The target was a MerR family transcriptional regulator from Flavobacterium, possibly a single domain of it.

Target sequence: MSMKRMLSIEEYCKLHGTESKFLLELEQNGLIEIVVENSAHYISVEKLQDLERYRIWHYELNVNIEGIDIIENLLEKQRFFQEEIGRLRNRLGVYESDGDL

Starting nanobody (VHH), numbered sequentially like the target: QVQLQESGGGLVAAGGSLRLSCAASGNISSIFFIGWYRQAPGKERELVASILFGRFTGYADSVKGRFTISRDNAKNTVYLAMASLKPEDTAVYYCAALVLVDGEPVYVSLDNPDYWGQGTQVTVSS

All structures and binding effects described here were predicted by computation, and none was measured.

## Candidate 1: p.Val106Ala

The edit p.Val106Ala, in the binder's CDR3, left predicted affinity essentially unchanged. Val106 had made backbone hydrogen bonds with Lys4 and Met6 in a target strand while its side chain rested against the target's Arg5. Alanine kept the backbone bonds and gave up the side-chain contact, suggesting that valine's packing contributed little. The starting design remained the template, the best design so far and the basis for the next edit.

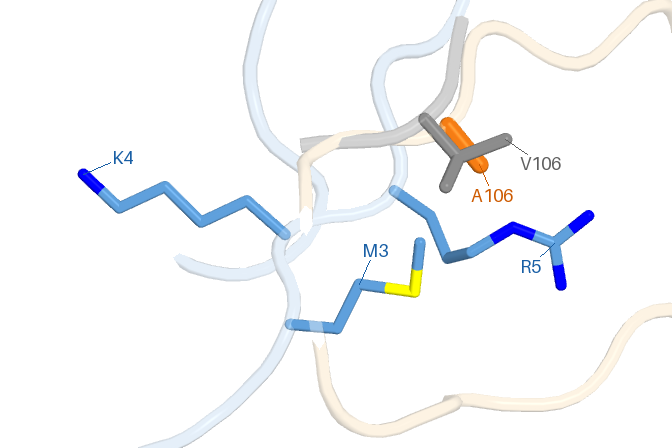
The p.Val106Ala edit near target Met3, Lys4 and Arg5, with the old side chain gray, the new one orange and target residues blue. These views use one predicted model apiece and draw its polar contacts as dashes; the discussion ignores those that don't recur across predictions.

## Candidate 2: p.Phe56Leu

In CDR2, p.Phe56Leu was predicted to weaken binding. Phe56 had lain against Glu52 on a target helix, and leucine kept that contact while also reaching the target's Tyr12 and His16. Touching more residues did not help, perhaps because a flat aromatic ring covered this surface better than a branched chain. The template kept phenylalanine.

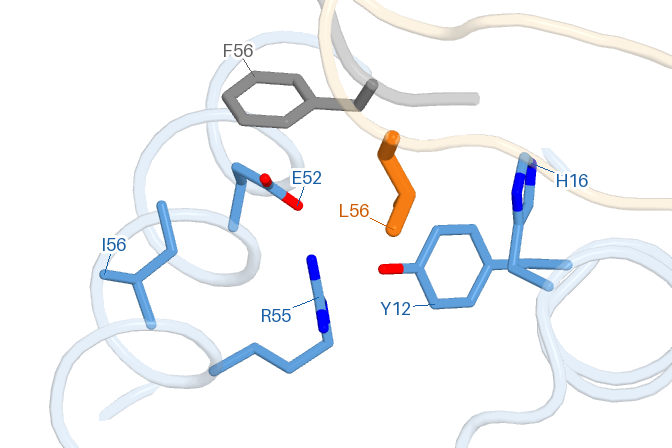
The p.Phe56Leu edit with target Tyr12, His16, Glu52, Arg55 and Ile56.

## Candidate 3: p.Gly58Leu

A large predicted loss followed p.Gly58Leu in CDR2. Gly58 had only grazed the target's helical residues Leu15 and His16, and the leucine variant could not be placed on the target with confidence. Its contacts were therefore unknown, although a bulky side chain may have lacked room where glycine had none to fit. The edit was dropped.

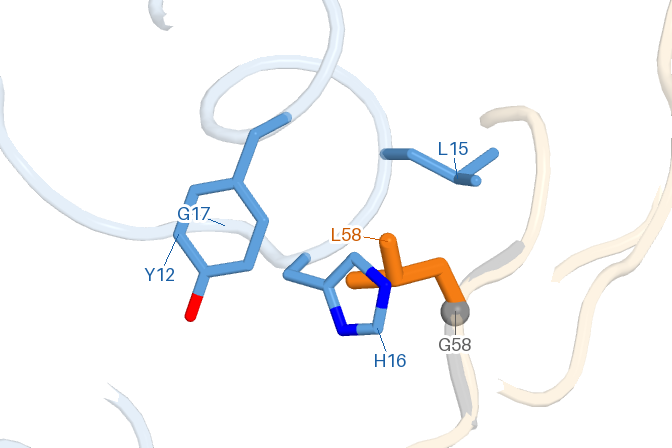
The p.Gly58Leu variant laid onto the template's pose, with target Tyr12, Leu15, His16 and Gly17.

## Candidate 4: p.Phe32Tyr

Predicted affinity decreased with p.Phe32Tyr in CDR1. Both rings packed against the target's Arg5 and Val45, but contacts changed in CDR2: binder Thr57 and Tyr59 lost their backbone hydrogen bonds to target His16 and Leu15, and binder Leu52 shifted from Tyr12 to Glu52. The added hydroxyl gained no hydrogen bond to the target and may have nudged the binder out of position. Phe32 stayed.

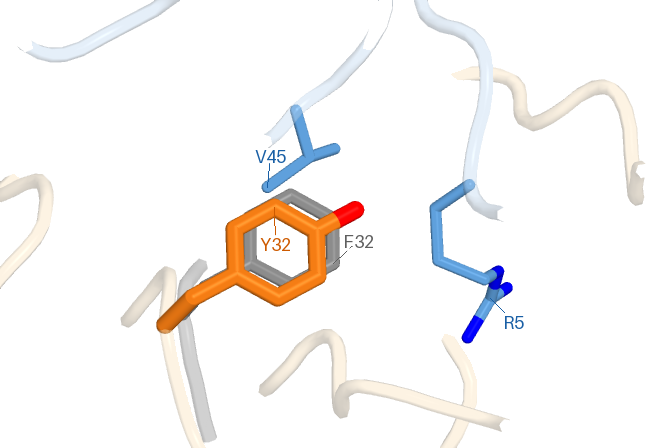
The p.Phe32Tyr edit with target Arg5 and Val45.

## Candidate 5: p.Thr57Gly

The calculation was indifferent to p.Thr57Gly in CDR2. Thr57 had made a backbone hydrogen bond to the target's His16, which glycine only brushed. Binder Tyr59 also lost its bond to target Leu15, while binder Leu110 replaced framework Leu47 in packing on that residue. These bonds thus seemed dispensable or readily offset, and their loss alone was unlikely to explain the previous result. The template was unchanged.

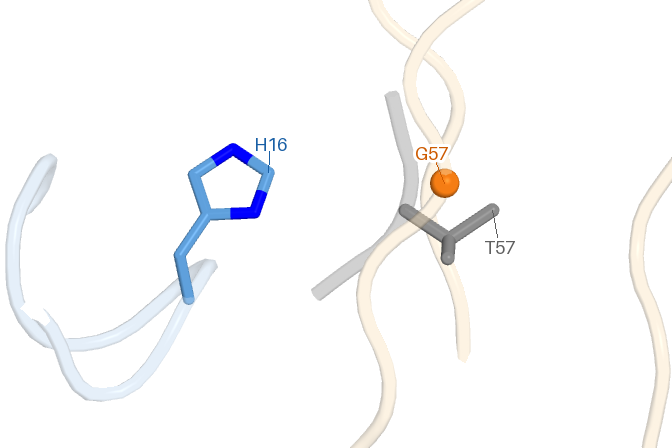
The p.Thr57Gly edit with target His16.

## Candidate 6: p.Val106Thr

The CDR3 edit p.Val106Thr was predicted to strengthen binding. Threonine preserved the backbone bonds to target Lys4 and Met6 and replaced valine's packing on Arg5 with a hydrogen bond. The two side chains have nearly the same shape, but threonine's hydroxyl can accept a bond from arginine. Since alanine had made no difference, this polar contact was the likely source of the gain.

Elsewhere, binder Leu52 moved from target Tyr12 to Glu52, binder Leu110 took over from Leu47 on target Leu15, and binder Thr57 lost its bond to His16. This candidate became the template.

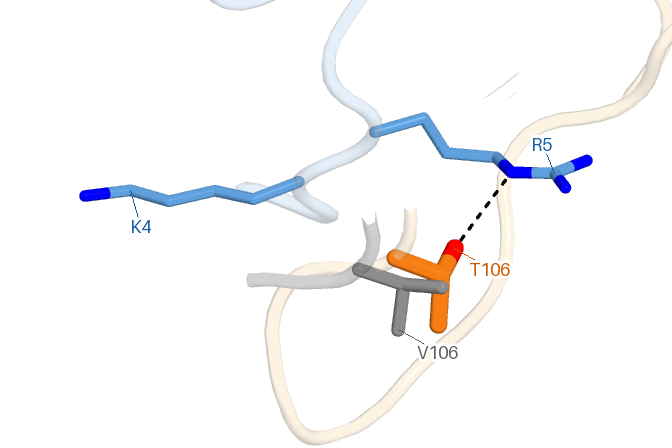
The p.Val106Thr edit with target Lys4 and Arg5.

## Candidate 7: p.Ser109Leu

The calculation disfavored p.Ser109Leu in CDR3. Ser109 had hydrogen-bonded to the target's helical Glu11 in the starting design, though it made only glancing contact in the current template. Leucine packed directly against that glutamate. Covering a carboxylate with hydrocarbon can displace water without replacing its hydrogen bonds, a plausible cost here. Serine was retained.

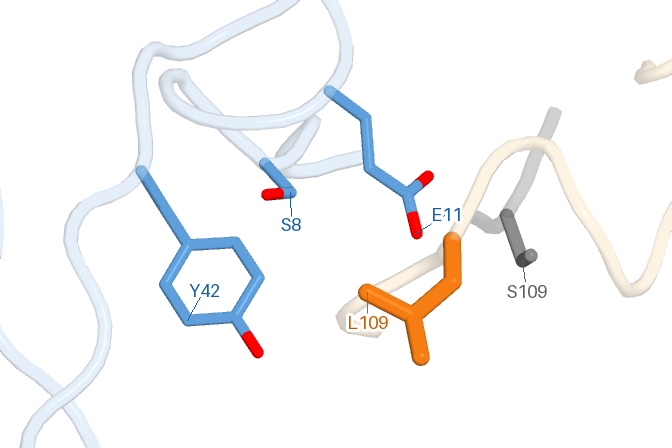
The p.Ser109Leu edit with target Ser8, Glu11 and Tyr42.

## Candidate 8: p.Phe56Tyr

With p.Phe56Tyr in CDR2, predicted affinity held about level. In this template, Phe56 lay against the target's Glu52, Arg53 and Ile56, and tyrosine kept the contacts with Glu52 and Ile56. Together with the earlier loss for leucine, this suggested that the aromatic ring mattered and that a hydroxyl was merely tolerated. The edit was not carried forward.

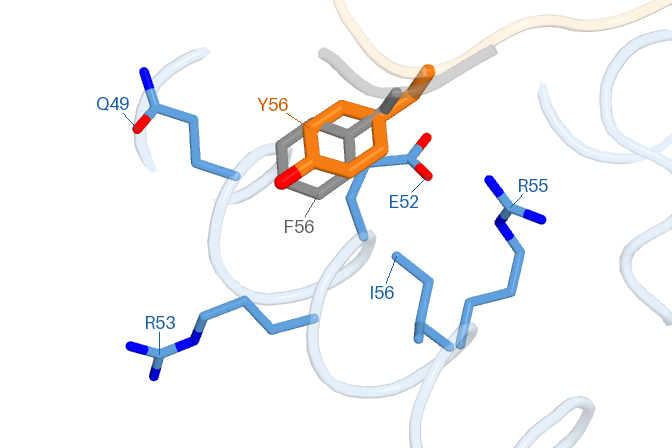
The p.Phe56Tyr edit with target Gln49, Glu52, Arg53, Arg55 and Ile56.

## Candidate 9: p.Phe53Arg

The edit p.Phe53Arg in CDR2 brought a predicted loss. Phe53 had packed against Val45, Leu48 and Gln49, a largely nonpolar patch on a target helix. Arginine only skimmed the target's Met3 and Val45, so a well-seated ring was apparently traded for a charged chain that found no partner. Binder Asp111 also came close to the like-charged target Glu11. The template kept Phe53.

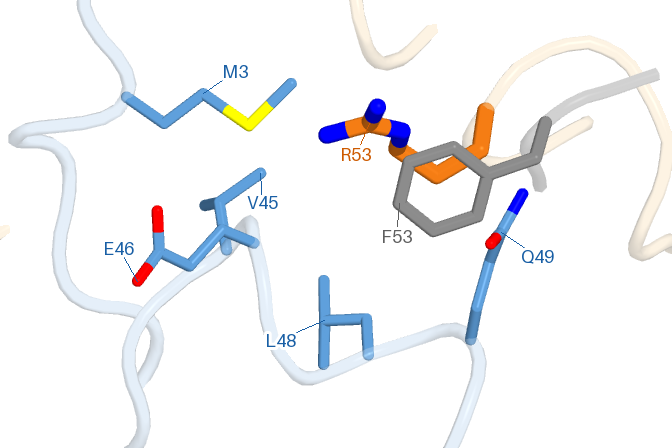
The p.Phe53Arg edit with target Met3, Val45, Glu46, Leu48 and Gln49.

## Candidate 10: p.Leu52Ile

No clear change in predicted binding accompanied p.Leu52Ile in CDR2. Leucine had packed on the target's Leu48 and Glu52, whereas isoleucine faced Tyr12 and His16. Binder Thr57 regained its bond to His16, and binder Phe53 lost touch with Leu48. The position seemed to accept either hydrophobic isomer, with one set of contacts substituting for another. The template stayed as it was.

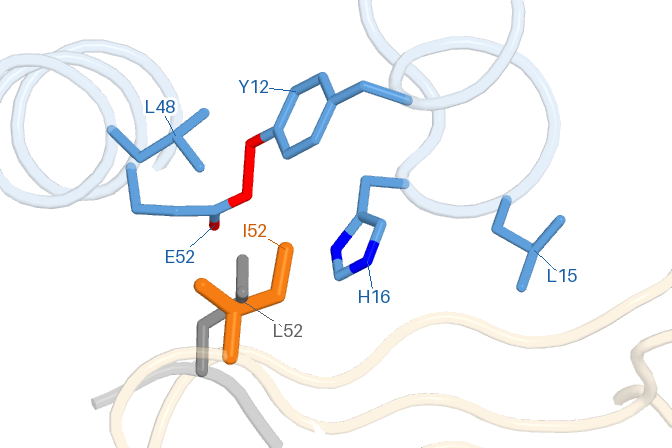
The p.Leu52Ile edit with target Tyr12, Leu15, His16, Leu48 and Glu52.

## Candidate 11: p.Tyr107Phe

In CDR3, p.Tyr107Phe was neutral in the calculation. Tyr107 had packed against the target's strand residues Met6, Glu37 and Tyr42 and hydrogen-bonded to Glu37. Phenylalanine kept the packing without the bond. That bond evidently added little, perhaps because water could satisfy the glutamate just as well. Tyrosine remained in the template.

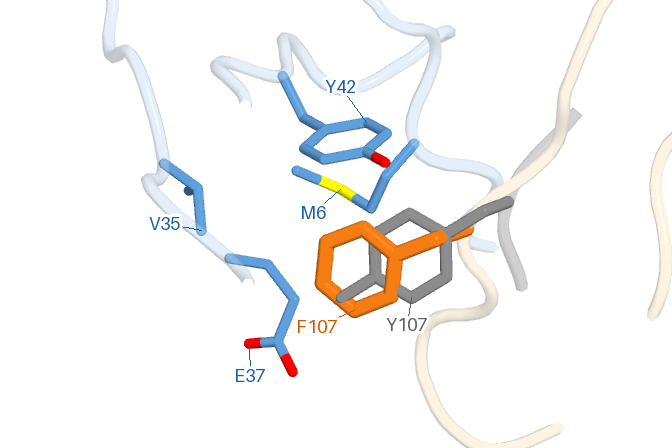
The p.Tyr107Phe edit with target Met6, Val35, Glu37 and Tyr42.

## Candidate 12: p.Tyr107Arg

Predicted affinity was about the same after p.Tyr107Arg in CDR3. Arginine formed a salt bridge with the target's Glu37 and still packed on Tyr42, but gave up tyrosine's contact with Met6. The charge pairing may have just balanced the lost packing. Unlike the arginine at binder position 53, this one had an acidic partner, yet it did not displace the template.

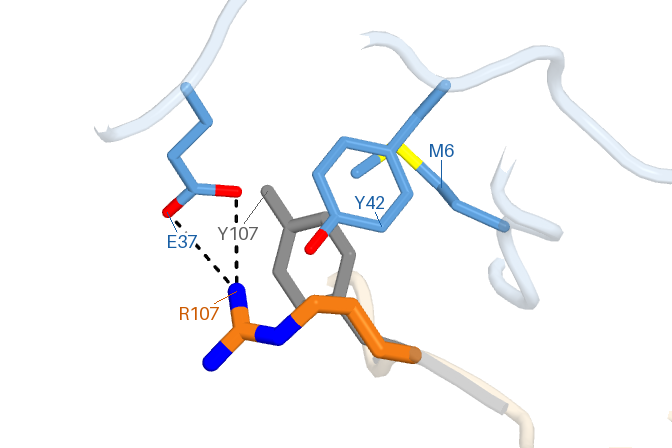
The p.Tyr107Arg edit with target Met6, Glu37 and Tyr42.

## Candidate 13: p.Leu110Met

A predicted gain came with p.Leu110Met in CDR3. Leu110 had packed on the target's Leu7, Glu11 and Leu15, with a backbone hydrogen bond to Glu11. Methionine kept the packing on Leu7 and Glu11, lost the bond, and reached Tyr12 instead of Leu15. Its longer, flexible chain may have fitted better where the target's strand met the helix.

The neighbors adjusted too: binder Leu47 returned to target Leu15, binder Leu52 packed on Tyr12, and binder Ser50 gained a hydrogen bond to His16. These changes may have shared in the effect. The candidate became the template, now carrying Thr106 and Met110.

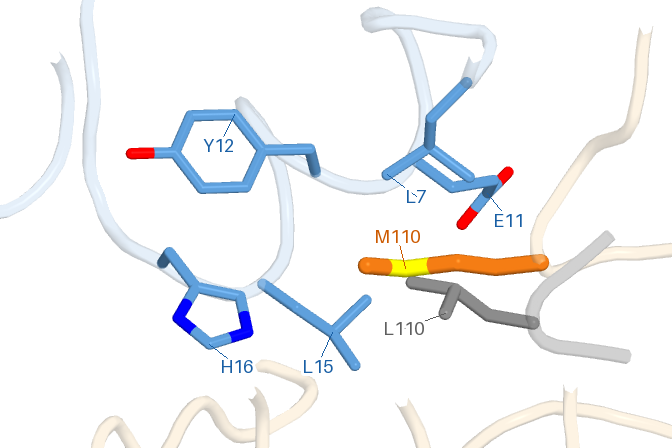
The p.Leu110Met edit with target Leu7, Glu11, Tyr12, Leu15 and His16.

## Candidate 14: p.Gly58Arg

Predicted affinity fell sharply with p.Gly58Arg in CDR2. Where glycine had hardly met the target, arginine packed on His16 and hydrogen-bonded to the target backbone at Leu15 and His16. However, binder Ser50 lost its bond to His16, and binder Leu47 and Phe32 came away from Leu15 and Arg5, respectively. Making room for the side chain probably cost more than its new bonds supplied, and the edit was discarded.

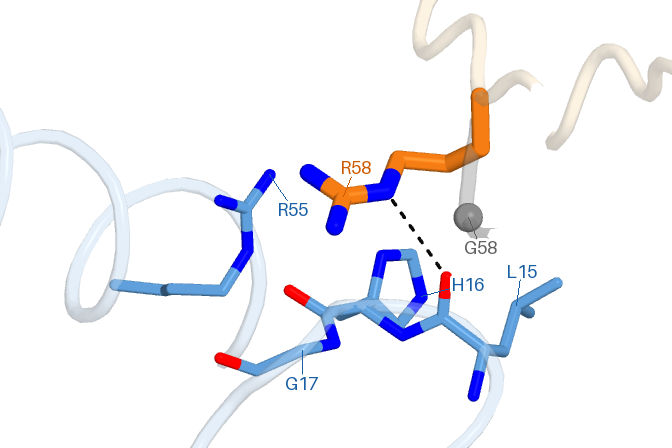
The p.Gly58Arg edit with target Leu15, His16, Gly17 and Arg55.

## Candidate 15: p.Phe53Thr

The calculation strongly disfavored p.Phe53Thr in CDR2. Threonine reached the target's Gln49 but not Val45 or Leu48, which the ring had covered. Binder Ser50 and Tyr59 also lost their hydrogen bonds to the target, and those gained between CDR3 and target Glu11 did not compensate. As with arginine, leaving the nonpolar patch uncovered was the likely problem. Phe53 was kept.

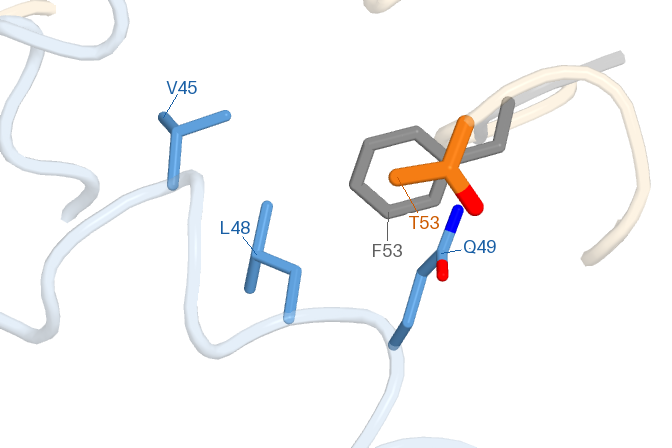
The p.Phe53Thr edit with target Val45, Leu48 and Gln49.

## Candidate 16: p.Gly58Leu

On the current template, p.Gly58Leu in CDR2 was predicted to weaken binding greatly. This time leucine could be placed, and it packed on the target's Leu15 and His16, which glycine had only skirted. Binder Leu47, Ser50 and Leu52 meanwhile lost their respective contacts with Leu15, His16 and Tyr12. The resemblance to arginine's effect suggested that bulk, whether charged or nonpolar, disturbed the close approach to this helix. The template kept glycine.

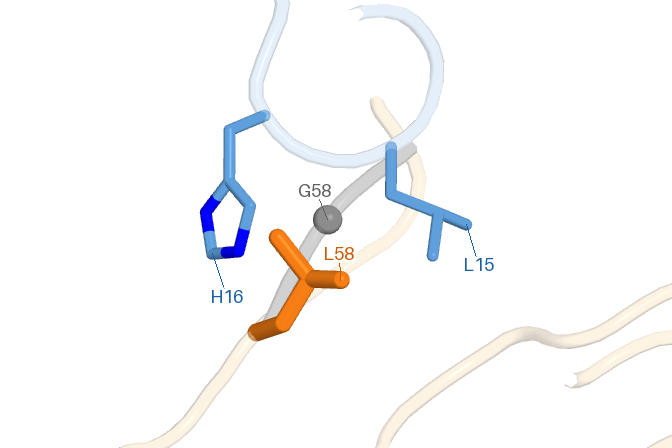
The p.Gly58Leu edit with target Leu15 and His16.

## The final design and the target's preferences

The best design was candidate 13, which combined p.Val106Thr and p.Leu110Met. It was predicted to bind far more strongly than the starting nanobody, with moderate confidence in the modelled interface.

Final sequence: QVQLQESGGGLVAAGGSLRLSCAASGNISSIFFIGWYRQAPGKERELVASILFGRFTGYADSVKGRFTISRDNAKNTVYLAMASLKPEDTAVYYCAALVLVDGEPTYVSMDNPDYWGQGTQVTVSS

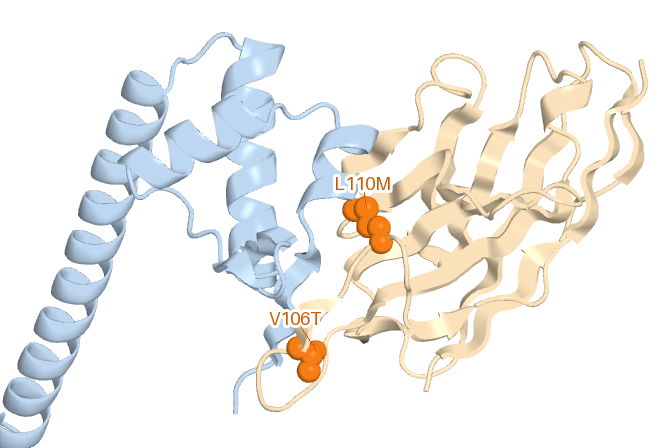
The whole final complex, with the target pale blue, the binder pale orange and the side chains that differ from the start as orange spheres.

The predictions favored a CDR3 that paired with the target's N-terminal strand, through the backbones of binder Thr106 and Val108. Target Arg5 was a focal point, packed by binder Phe32, Val101 and Val108 and salt-bridged to Asp114, and a small hydrogen-bonding side chain at binder position 106 suited it best. Flexible, hydrophobic methionine was preferred at position 110, against target Leu7, Glu11 and Tyr12. On the target helices, the calculation favored phenylalanine at binder position 53, an aromatic ring at 56 and glycine at 58, while positions 52, 57 and 107 tolerated the alternatives tried.

The predictions argued most strongly against bulk at binder position 58 and a small polar residue at 53. They also disfavored arginine at 53, leucine at 56, a hydroxyl on the ring at 32, and leucine at 109 against the target's acidic Glu11.